# Substitutions in a nanobody designed against a protein adenylyltransferase

The target was a protein adenylyltransferase.

Target sequence: MPKIQSEELKKLKPKIVRILKKHNIAKAGIFGSYARGENKKKSDIDLLVRPPIGMGLEFIGMKLELEEKLHKKVDLVTYKYIHPQLKNQILKEEIKLI

Starting nanobody, numbered sequentially: EVKLVESGGGLVQPGGSLRLSCAASGFTSDYYTMGWYRQTPGKQRDLVADIDSGGETEYGDSVKGRFTISRDNTKNTVYLQMNSLKPEDTAVYYCARLEYVGGRANVYWGQGTQVTVSS

Structure prediction before any mutation:
Amino acid sequence: MPKIQSEELKKLKPKIVRILKKHNIAKAGIFGSYARGENKKKSDIDLLVRPPIGMGLEFIGMKLELEEKLHKKVDLVTYKYIHPQLKNQILKEEIKLI
Amino acid sequence: EVKLVESGGGLVQPGGSLRLSCAASGFTSDYYTMGWYRQTPGKQRDLVADIDSGGETEYGDSVKGRFTISRDNTKNTVYLQMNSLKPEDTAVYYCARLEYVGGRANVYWGQGTQVTVSS
Repeated sequence: MPKIQSEELKKLKPKIVRILKKHNIAKAGIFGSYARGENKKKSDIDLLVRPPIGMGLEFIGMKLELEEKLHKKVDLVTYKYIHPQLKNQILKEEIKLI
Repeated sequence: EVKLVESGGGLVQPGGSLRLSCAASGFTSDYYTMGWYRQTPGKQRDLVADIDSGGETEYGDSVKGRFTISRDNTKNTVYLQMNSLKPEDTAVYYCARLEYVGGRANVYWGQGTQVTVSS
């Protein structure tokens, strides 16, 4: 099925992409309730990211900046270690951001 | 539950040295990055230094050449040696640990330790 993006997701995407690119993220997507169009006001934003080699604790700074600018909790998951039982669902629903 | 305990802060004159320690317990992953952020009143936390489980280090630009991060795996402790301290280094220093469980990034913070550099 084609994925349908919510109006809220369309507004969030540019902000997310700008922050991710500031931190040199070259591959990223969104999954979870925002990707499925099931998000509510209190929903966390679930992002898949591939951190560059040597990012270190800058990863924490990126998470905090995302949360500050978006005024929402952000859960970050890396592509490399997605839980095997959830991998197919997450990648199927993923909406690519970068 | 992951617990981080910082120590070693204090008052020091410009040009002086301090060594911070961060002891970790309760962790479930051998794949981590640990290090230090610092925060002055009214500002965001700034990355100071980090070291990963493979021993690779990273430093903030303002501390390169003056600060050294290291670890003692037998004590599960990370150290920050701070030399040539400046008044601008005055901050609360927070130990942080980043580890991955099922791909999800988990972040843990220590309680913070004050470093004051003043003549």

Every structure and binding effect here came from a computer prediction, and none was measured.

## Arg104 to Asn

Let's talk about Arg104 to Asn, in the binder's CDR3. It was predicted to hurt binding badly compared with the starting design, which remained the template. Arg104 had rested against the target's Asp75 and formed a salt bridge with it. Asparagine is shorter and uncharged, so losing that pairing was a likely cause, although the mutant could not be placed reliably on the target.

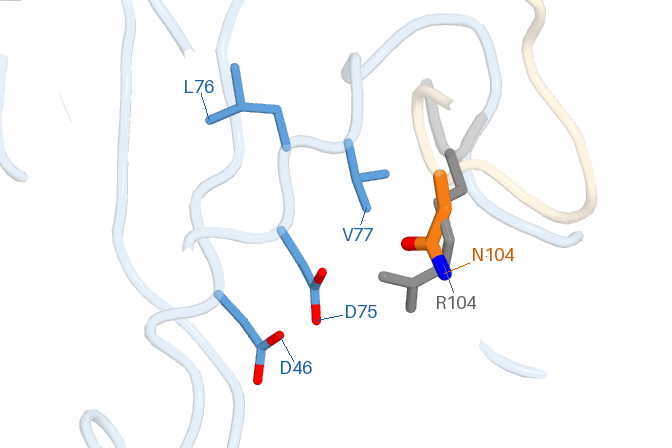
Arg104 to Asn, with the old side chain in gray, the new one in orange, and target residues Asp46, Asp75, Leu76 and Val77 in blue. In every panel, a dashed line is a polar contact in that particular model; the text goes by what most predictions agree on, which may be fewer bonds.

## Asp50 to Pro and Tyr100 to Met

With Asp50 to Pro in CDR2 and Tyr100 to Met in CDR3, the modelled interaction lost a great deal of strength against the template. Asp50 had sat against the target's Gly56 and Leu57, hydrogen bonding to the Leu57 backbone, while Tyr100 had leaned on target Thr78. Proline cannot supply that hydrogen bond, but the mutant's binding position was uncertain and either substitution could have been responsible.

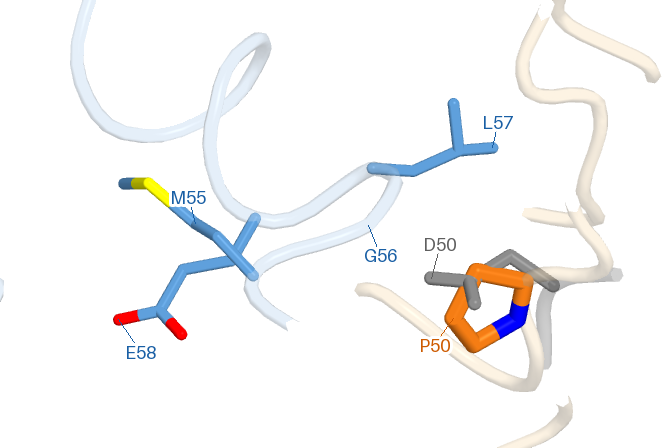
Asp50 to Pro, overlaid on the template's pose beside target residues Met55 through Glu58.

## Ala96 to Met

Ala96 to Met, at the base of CDR3, was evaluated for its effect on binding, and the prediction was strongly unfavorable. The alanine had only grazed the target's Leu57 and Ile60. No dependable complex emerged for the mutant, perhaps because there was too little room for a larger side chain.

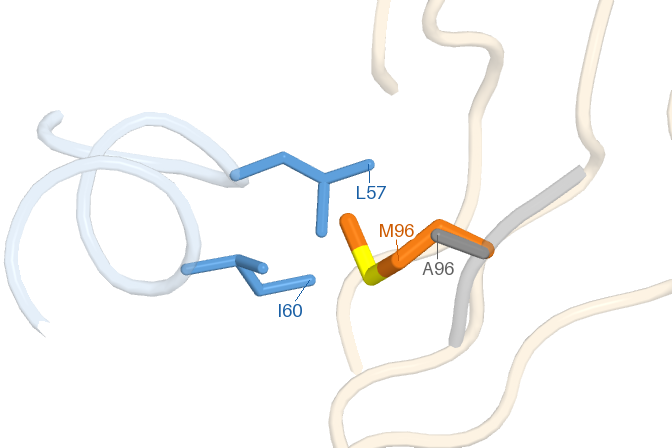
Ala96 to Met, overlaid on the template's pose near target Leu57 and Ile60.

## Glu56 to Arg and Glu58 to Ile

As for Glu56 to Arg and Glu58 to Ile, both in CDR2, this mutant was predicted to bind more tightly. The binder's Glu58 had been close to the target's own Glu58, putting two negative charges together. Isoleucine removed that pairing and brushed the target loop at Gly54, Met55 and Gly56. The binder's Glu56 had lacked a consistent partner, whereas Arg56 lightly touched target Gly54.

Relief of charge repulsion was a plausible explanation, though neither substitution was tested alone. Both were carried into the new template.

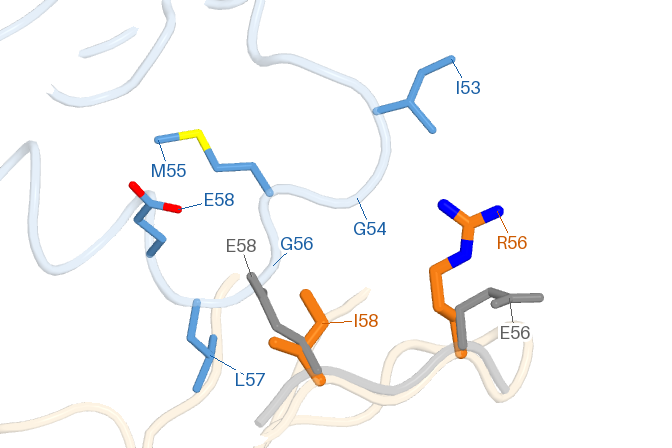
Glu56 to Arg and Glu58 to Ile, alongside target residues Ile53 through Glu58.

## Asp50 to Ile and Tyr100 to Leu

Let's turn to Asp50 to Ile with Tyr100 to Leu. Together they severely hurt predicted binding and left no trustworthy complex to inspect. Isoleucine cannot reproduce the aspartate's hydrogen bond to the backbone of target Leu57. Leucine lacks the broad ring that, in this template, lay against the target's Phe59, Thr78 and Tyr81. Either loss may have mattered.

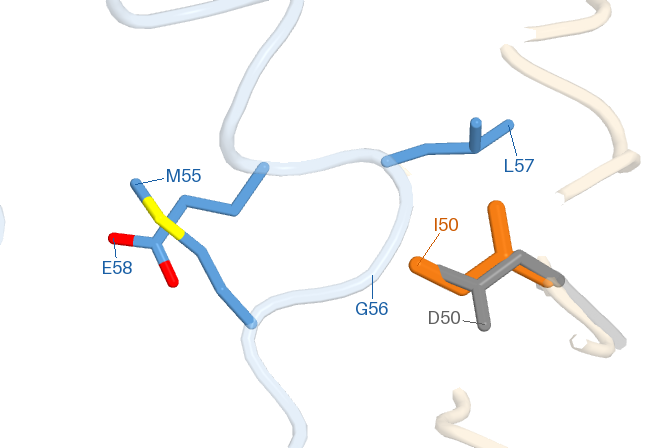
Asp50 to Ile, overlaid on the template's pose with target residues Met55 through Glu58.

## Met34 to Val and Leu98 to Val

The interaction made with Met34 to Val in CDR1 and Leu98 to Val in CDR3 was computed to be weaker than the template's. Binder position 34 only skimmed target Leu57, before and after. Val98 kept the leucine's contacts with the target's Phe59 and Ile60 and added Leu57, so the contacts did not explain the decline.

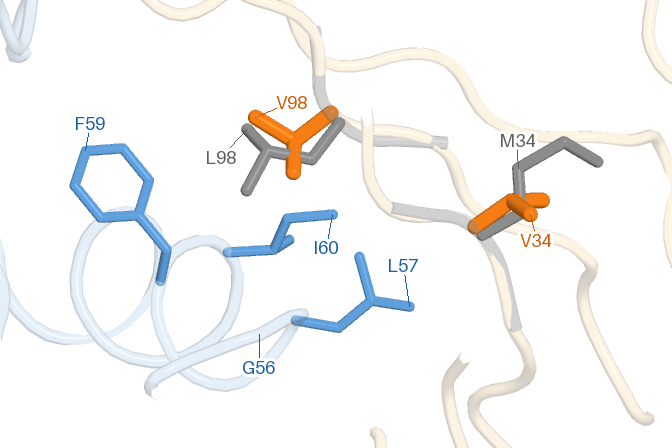
Met34 to Val and Leu98 to Val, with target Gly56, Leu57, Phe59 and Ile60.

## Ala96 to Phe and Tyr100 to Leu

Ala96 to Phe and Tyr100 to Leu were assessed together, and the computed call was strongly unfavorable. The mutant had no convincing placement on the target. Phenylalanine may have crowded the spot where alanine just reached target Leu57 and Ile60, in line with the methionine result. However, the tyrosine ring that met target Phe59, Thr78 and Tyr81 was also gone, so the effects could not be separated.

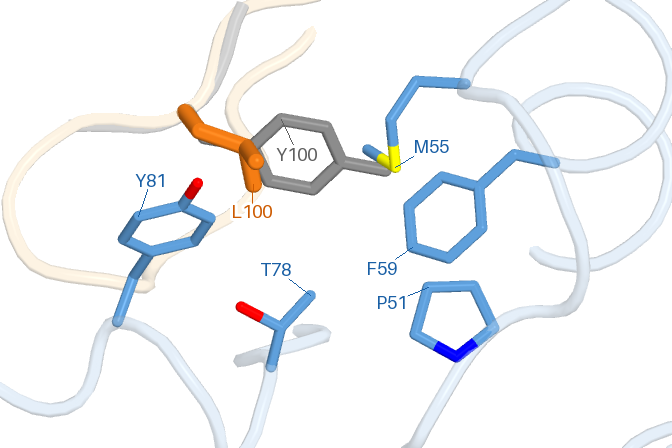
Tyr100 to Leu, with target Pro51, Met55, Phe59, Thr78 and Tyr81.

## Ala105 to Pro

With Ala105 to Pro in CDR3, the binder was expected to hold the target far more loosely. Alanine had touched target Phe59 and made a backbone-to-backbone hydrogen bond with Leu76, on a target strand. Proline touched both residues but lost the bond, and the binder's Val107 lost contact with target Lys63. Proline has no backbone NH to donate, which probably made it a poor partner for the strand.

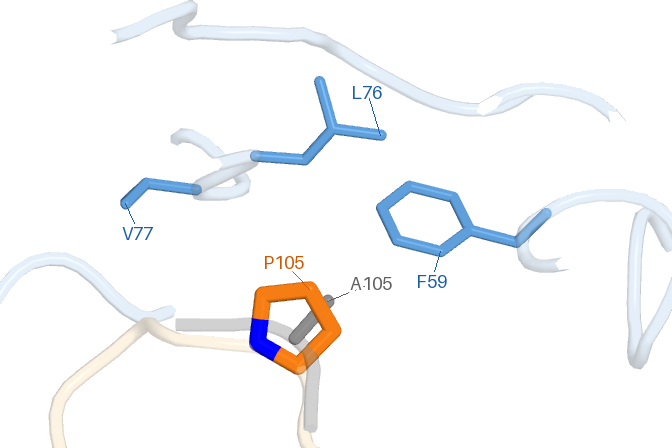
Ala105 to Pro, beside target Phe59, Leu76 and Val77.

## Gly102 to Tyr

Let's look at Gly102 to Tyr, also in CDR3. It helped predicted binding and became part of the template. Glycine had made only glancing contact with the target's Tyr81, Ile82 and His83. Tyrosine settled against target His83 and Pro84, and the binder's neighboring Gly103 gained a further hydrogen bond to target Thr78. Aromatic side chains often sit well against histidine and proline rings, so tyrosine probably used a surface that glycine could not cover.

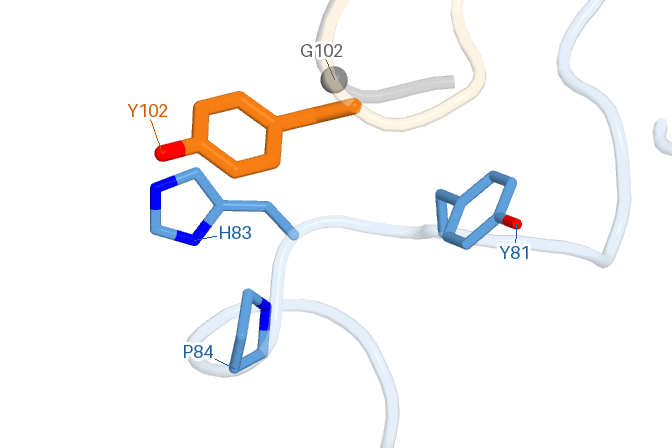
Gly102 to Tyr, with target Tyr81, His83 and Pro84.

## Ile58 to Asn

The interaction made by the Ile58 to Asn mutant gained predicted strength over the template, and the substitution was kept. Isoleucine had merely brushed the target's Gly54, Met55 and Gly56, whereas asparagine hydrogen bonded to the Gly54 backbone. A glycine-rich loop leaves its backbone accessible, which likely suited a neutral amide better than a hydrocarbon side chain.

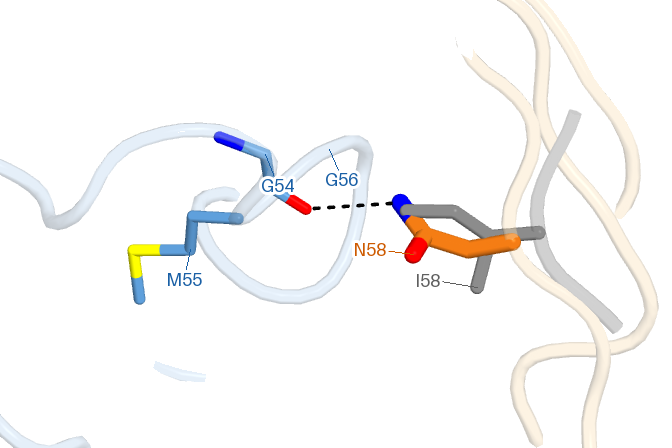
Ile58 to Asn, next to target Gly54, Met55 and Gly56.

## Tyr102 to Leu and Gly103 to Tyr

Tyr102 to Leu and Gly103 to Tyr were evaluated as a pair, and the predicted effect was very unfavorable. Leu102 still met target His83 but no longer Pro84. Tyr103 reached the target's Val77, Ile82, His83 and Leu86, but the glycine's backbone hydrogen bonds to target Thr78 and Tyr81 disappeared. Elsewhere, the binder's Tyr100 picked up target Tyr81 and its Ala105 stopped nestling against target Leu76. The new contacts apparently did not repay these combined losses.

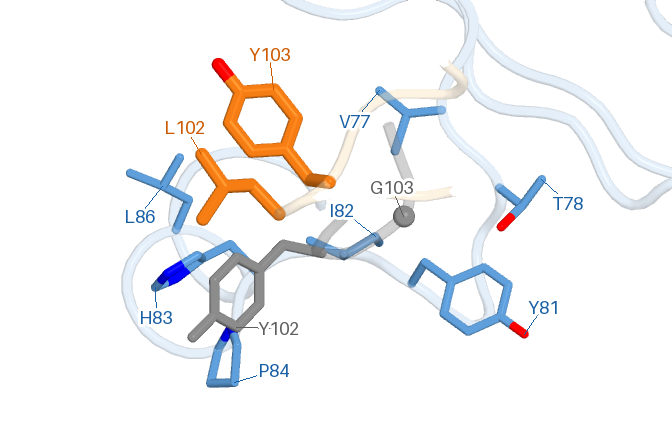
Tyr102 to Leu and Gly103 to Tyr, among target residues including Val77, Thr78, Tyr81, His83 and Pro84.

## Ala105 to Ile

In the case of Ala105 to Ile, modelled binding was looser than the template's. Isoleucine kept the contacts with target Phe59 and Leu76, along with the backbone hydrogen bond to Leu76. The contacts therefore gave no reason for the drop, though a bulky, branched side chain may have fitted less comfortably.

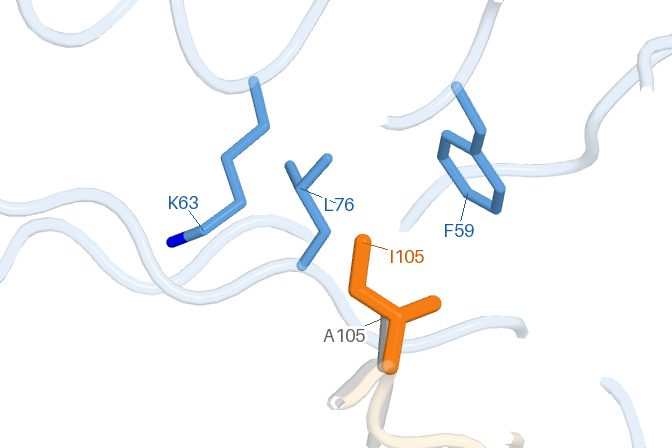
Ala105 to Ile, with target Phe59, Lys63 and Leu76.

## Tyr100 to Gln

Let's consider Tyr100 to Gln. It was predicted to hurt binding. Tyrosine had rested on target Thr78, while glutamine met target Tyr81 instead. The binder's Arg104 gained close contact with target Asp75, but Gly103 lost its additional hydrogen bond to target Thr78, and Ala105 sat less snugly on target Leu76. This single substitution suggested that the ring helped seat the surrounding stretch of CDR3.

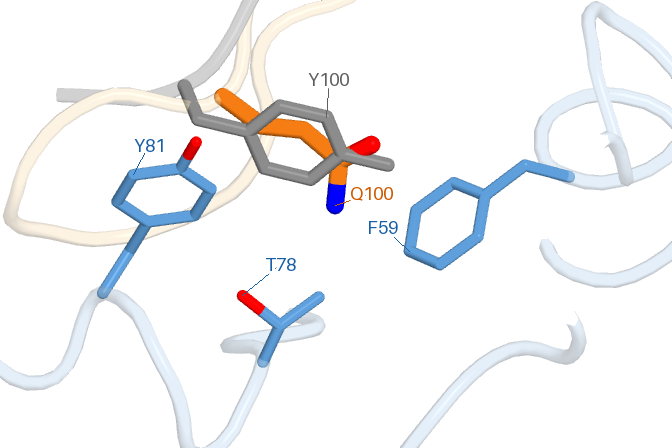
Tyr100 to Gln, near target Phe59, Thr78 and Tyr81.

## Gly103 to Leu and Arg104 to Asp

With Gly103 to Leu and Arg104 to Asp, the computed interaction fell far below the template's. Leu103 gave up the backbone bonds to target Thr78 and Tyr81 for a few faint contacts. Asp104 formed a salt bridge with target Lys63 and a hydrogen bond to the target's Leu76 backbone, but it put a negative charge beside Asp75, the arginine's former partner. Several other contacts shifted too. Repulsion and lost backbone pairing could both have contributed.

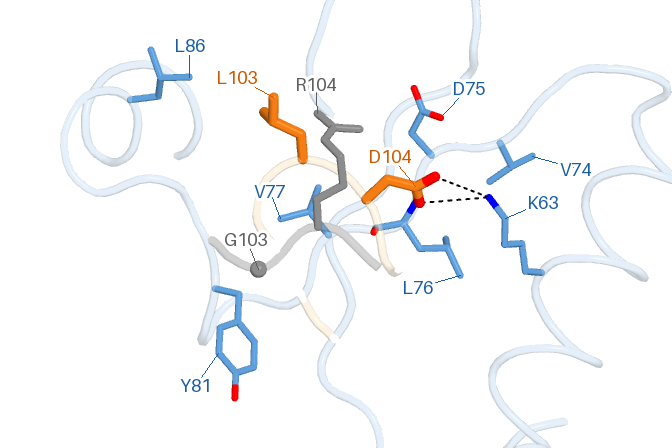
Gly103 to Leu and Arg104 to Asp, with target residues including Lys63, Asp75, Leu76 and Tyr81.

## Gly103 to Phe and Arg104 to Val

When Gly103 to Phe and Arg104 to Val were evaluated, the prediction was heavily unfavorable. Phe103 lay against target Ile82 and His83 without the glycine's backbone bonds, and the binder's Tyr102 lost its contact with that histidine. Val104 found no lasting partner, whereas arginine had engaged target Asp75 and Val77. A new contact between binder Tyr100 and target Tyr81 seemed too little to compensate.

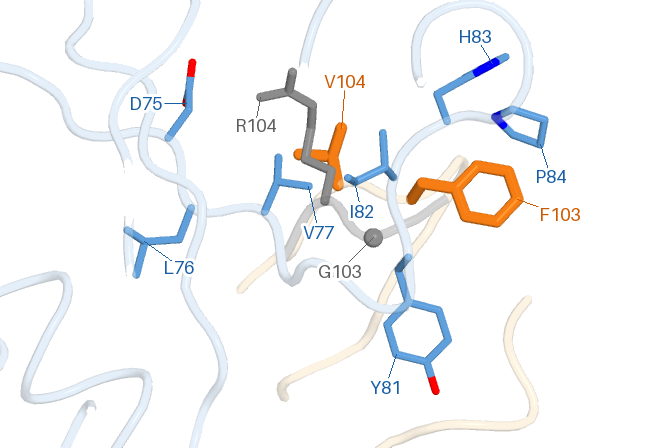
Gly103 to Phe and Arg104 to Val, with target residues including Asp75, Val77, Ile82 and His83.

## Asp50 to Phe

As for Asp50 to Phe, the mutant was predicted to bind more loosely. Phenylalanine still covered target Gly56 and Leu57, but the hydrogen bond to the Leu57 backbone vanished, as did the one from binder Asn58 to target Gly54. The framework's Leu47 and Trp109 gained contacts with target Glu58 and Leu64, respectively. This patch appeared to reward hydrogen bonding more than added bulk.

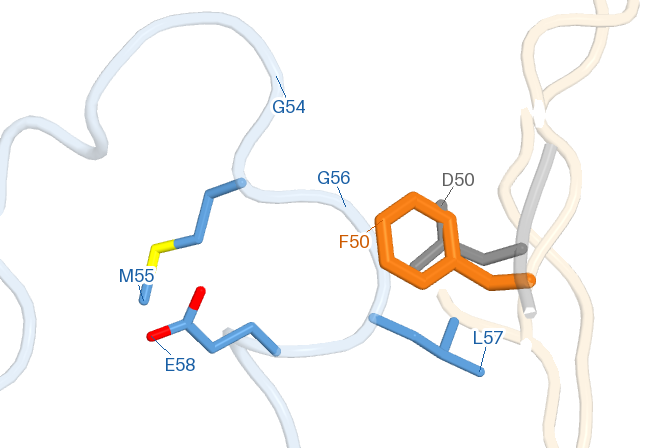
Asp50 to Phe, beside target residues Gly54 through Glu58.

## Leu98 to Ile

Let's talk about Leu98 to Ile. It hurt modelled binding, so the template stayed as it was. Isoleucine kept the contacts with target Phe59 and Ile60 and added Leu57. However, binder Gly103 lost its additional bond to target Thr78, and Ala105 lost its close fit with target Leu76. Like the valine tried earlier, isoleucine branches next to the backbone, which may have nudged CDR3 out of its preferred position.

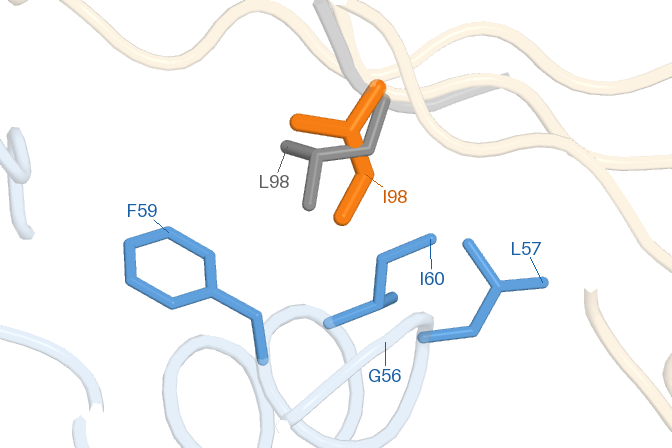
Leu98 to Ile, with target Gly56, Leu57, Phe59 and Ile60.

## The design with Arg56, Asn58 and Tyr102

The best design overall carried Glu56 to Arg, Glu58 to Asn and Gly102 to Tyr. Its predicted binding was far better than the starting design's, and its interface was modelled with confidence.

Final sequence: EVKLVESGGGLVQPGGSLRLSCAASGFTSDYYTMGWYRQTPGKQRDLVADIDSGGRTNYGDSVKGRFTISRDNTKNTVYLQMNSLKPEDTAVYYCARLEYVYGRANVYWGQGTQVTVSS

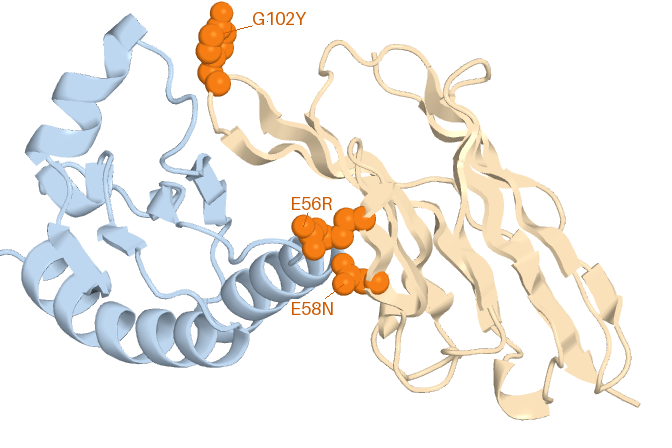
The whole complex, with the target in pale blue, the binder in pale orange, and the side chains that differ from the start as orange spheres.

## What the predictions favored

Along the target's strand from Asp75 to Thr78 and the residues just beyond, the predictions favored a CDR3 that paired backbone to backbone through small residues, Gly103 and Ala105. Around them, the positive Arg104 met target Asp75, the aromatic Tyr100 met target Thr78, and Tyr102 covered target His83 and Pro84.

The target helix bearing Leu57, Phe59 and Ile60 took mostly hydrophobic partners: the binder's Leu47, Leu98, Val107 and Trp109. Binder Thr33 added contact, Tyr37 hydrogen bonded to the helix backbone, and Gln44 bonded to target Glu68. Of these, only position 98 was varied, and leucine did best. Near the target's glycine-rich loop, the predictions preferred polar side chains that bonded to backbone, namely Asp50 and Asn58, with Arg56 resting on target Gly54.

The things to avoid in the binder, by these predictions, were bulk at 96, proline or bulk at 105, branching next to the backbone at 98, and the loss of Asp50, Tyr100 or Arg104. Large residues at 103 and negative charges facing target Glu58 or Asp75 also looked unfavorable, although that evidence came only from paired substitutions.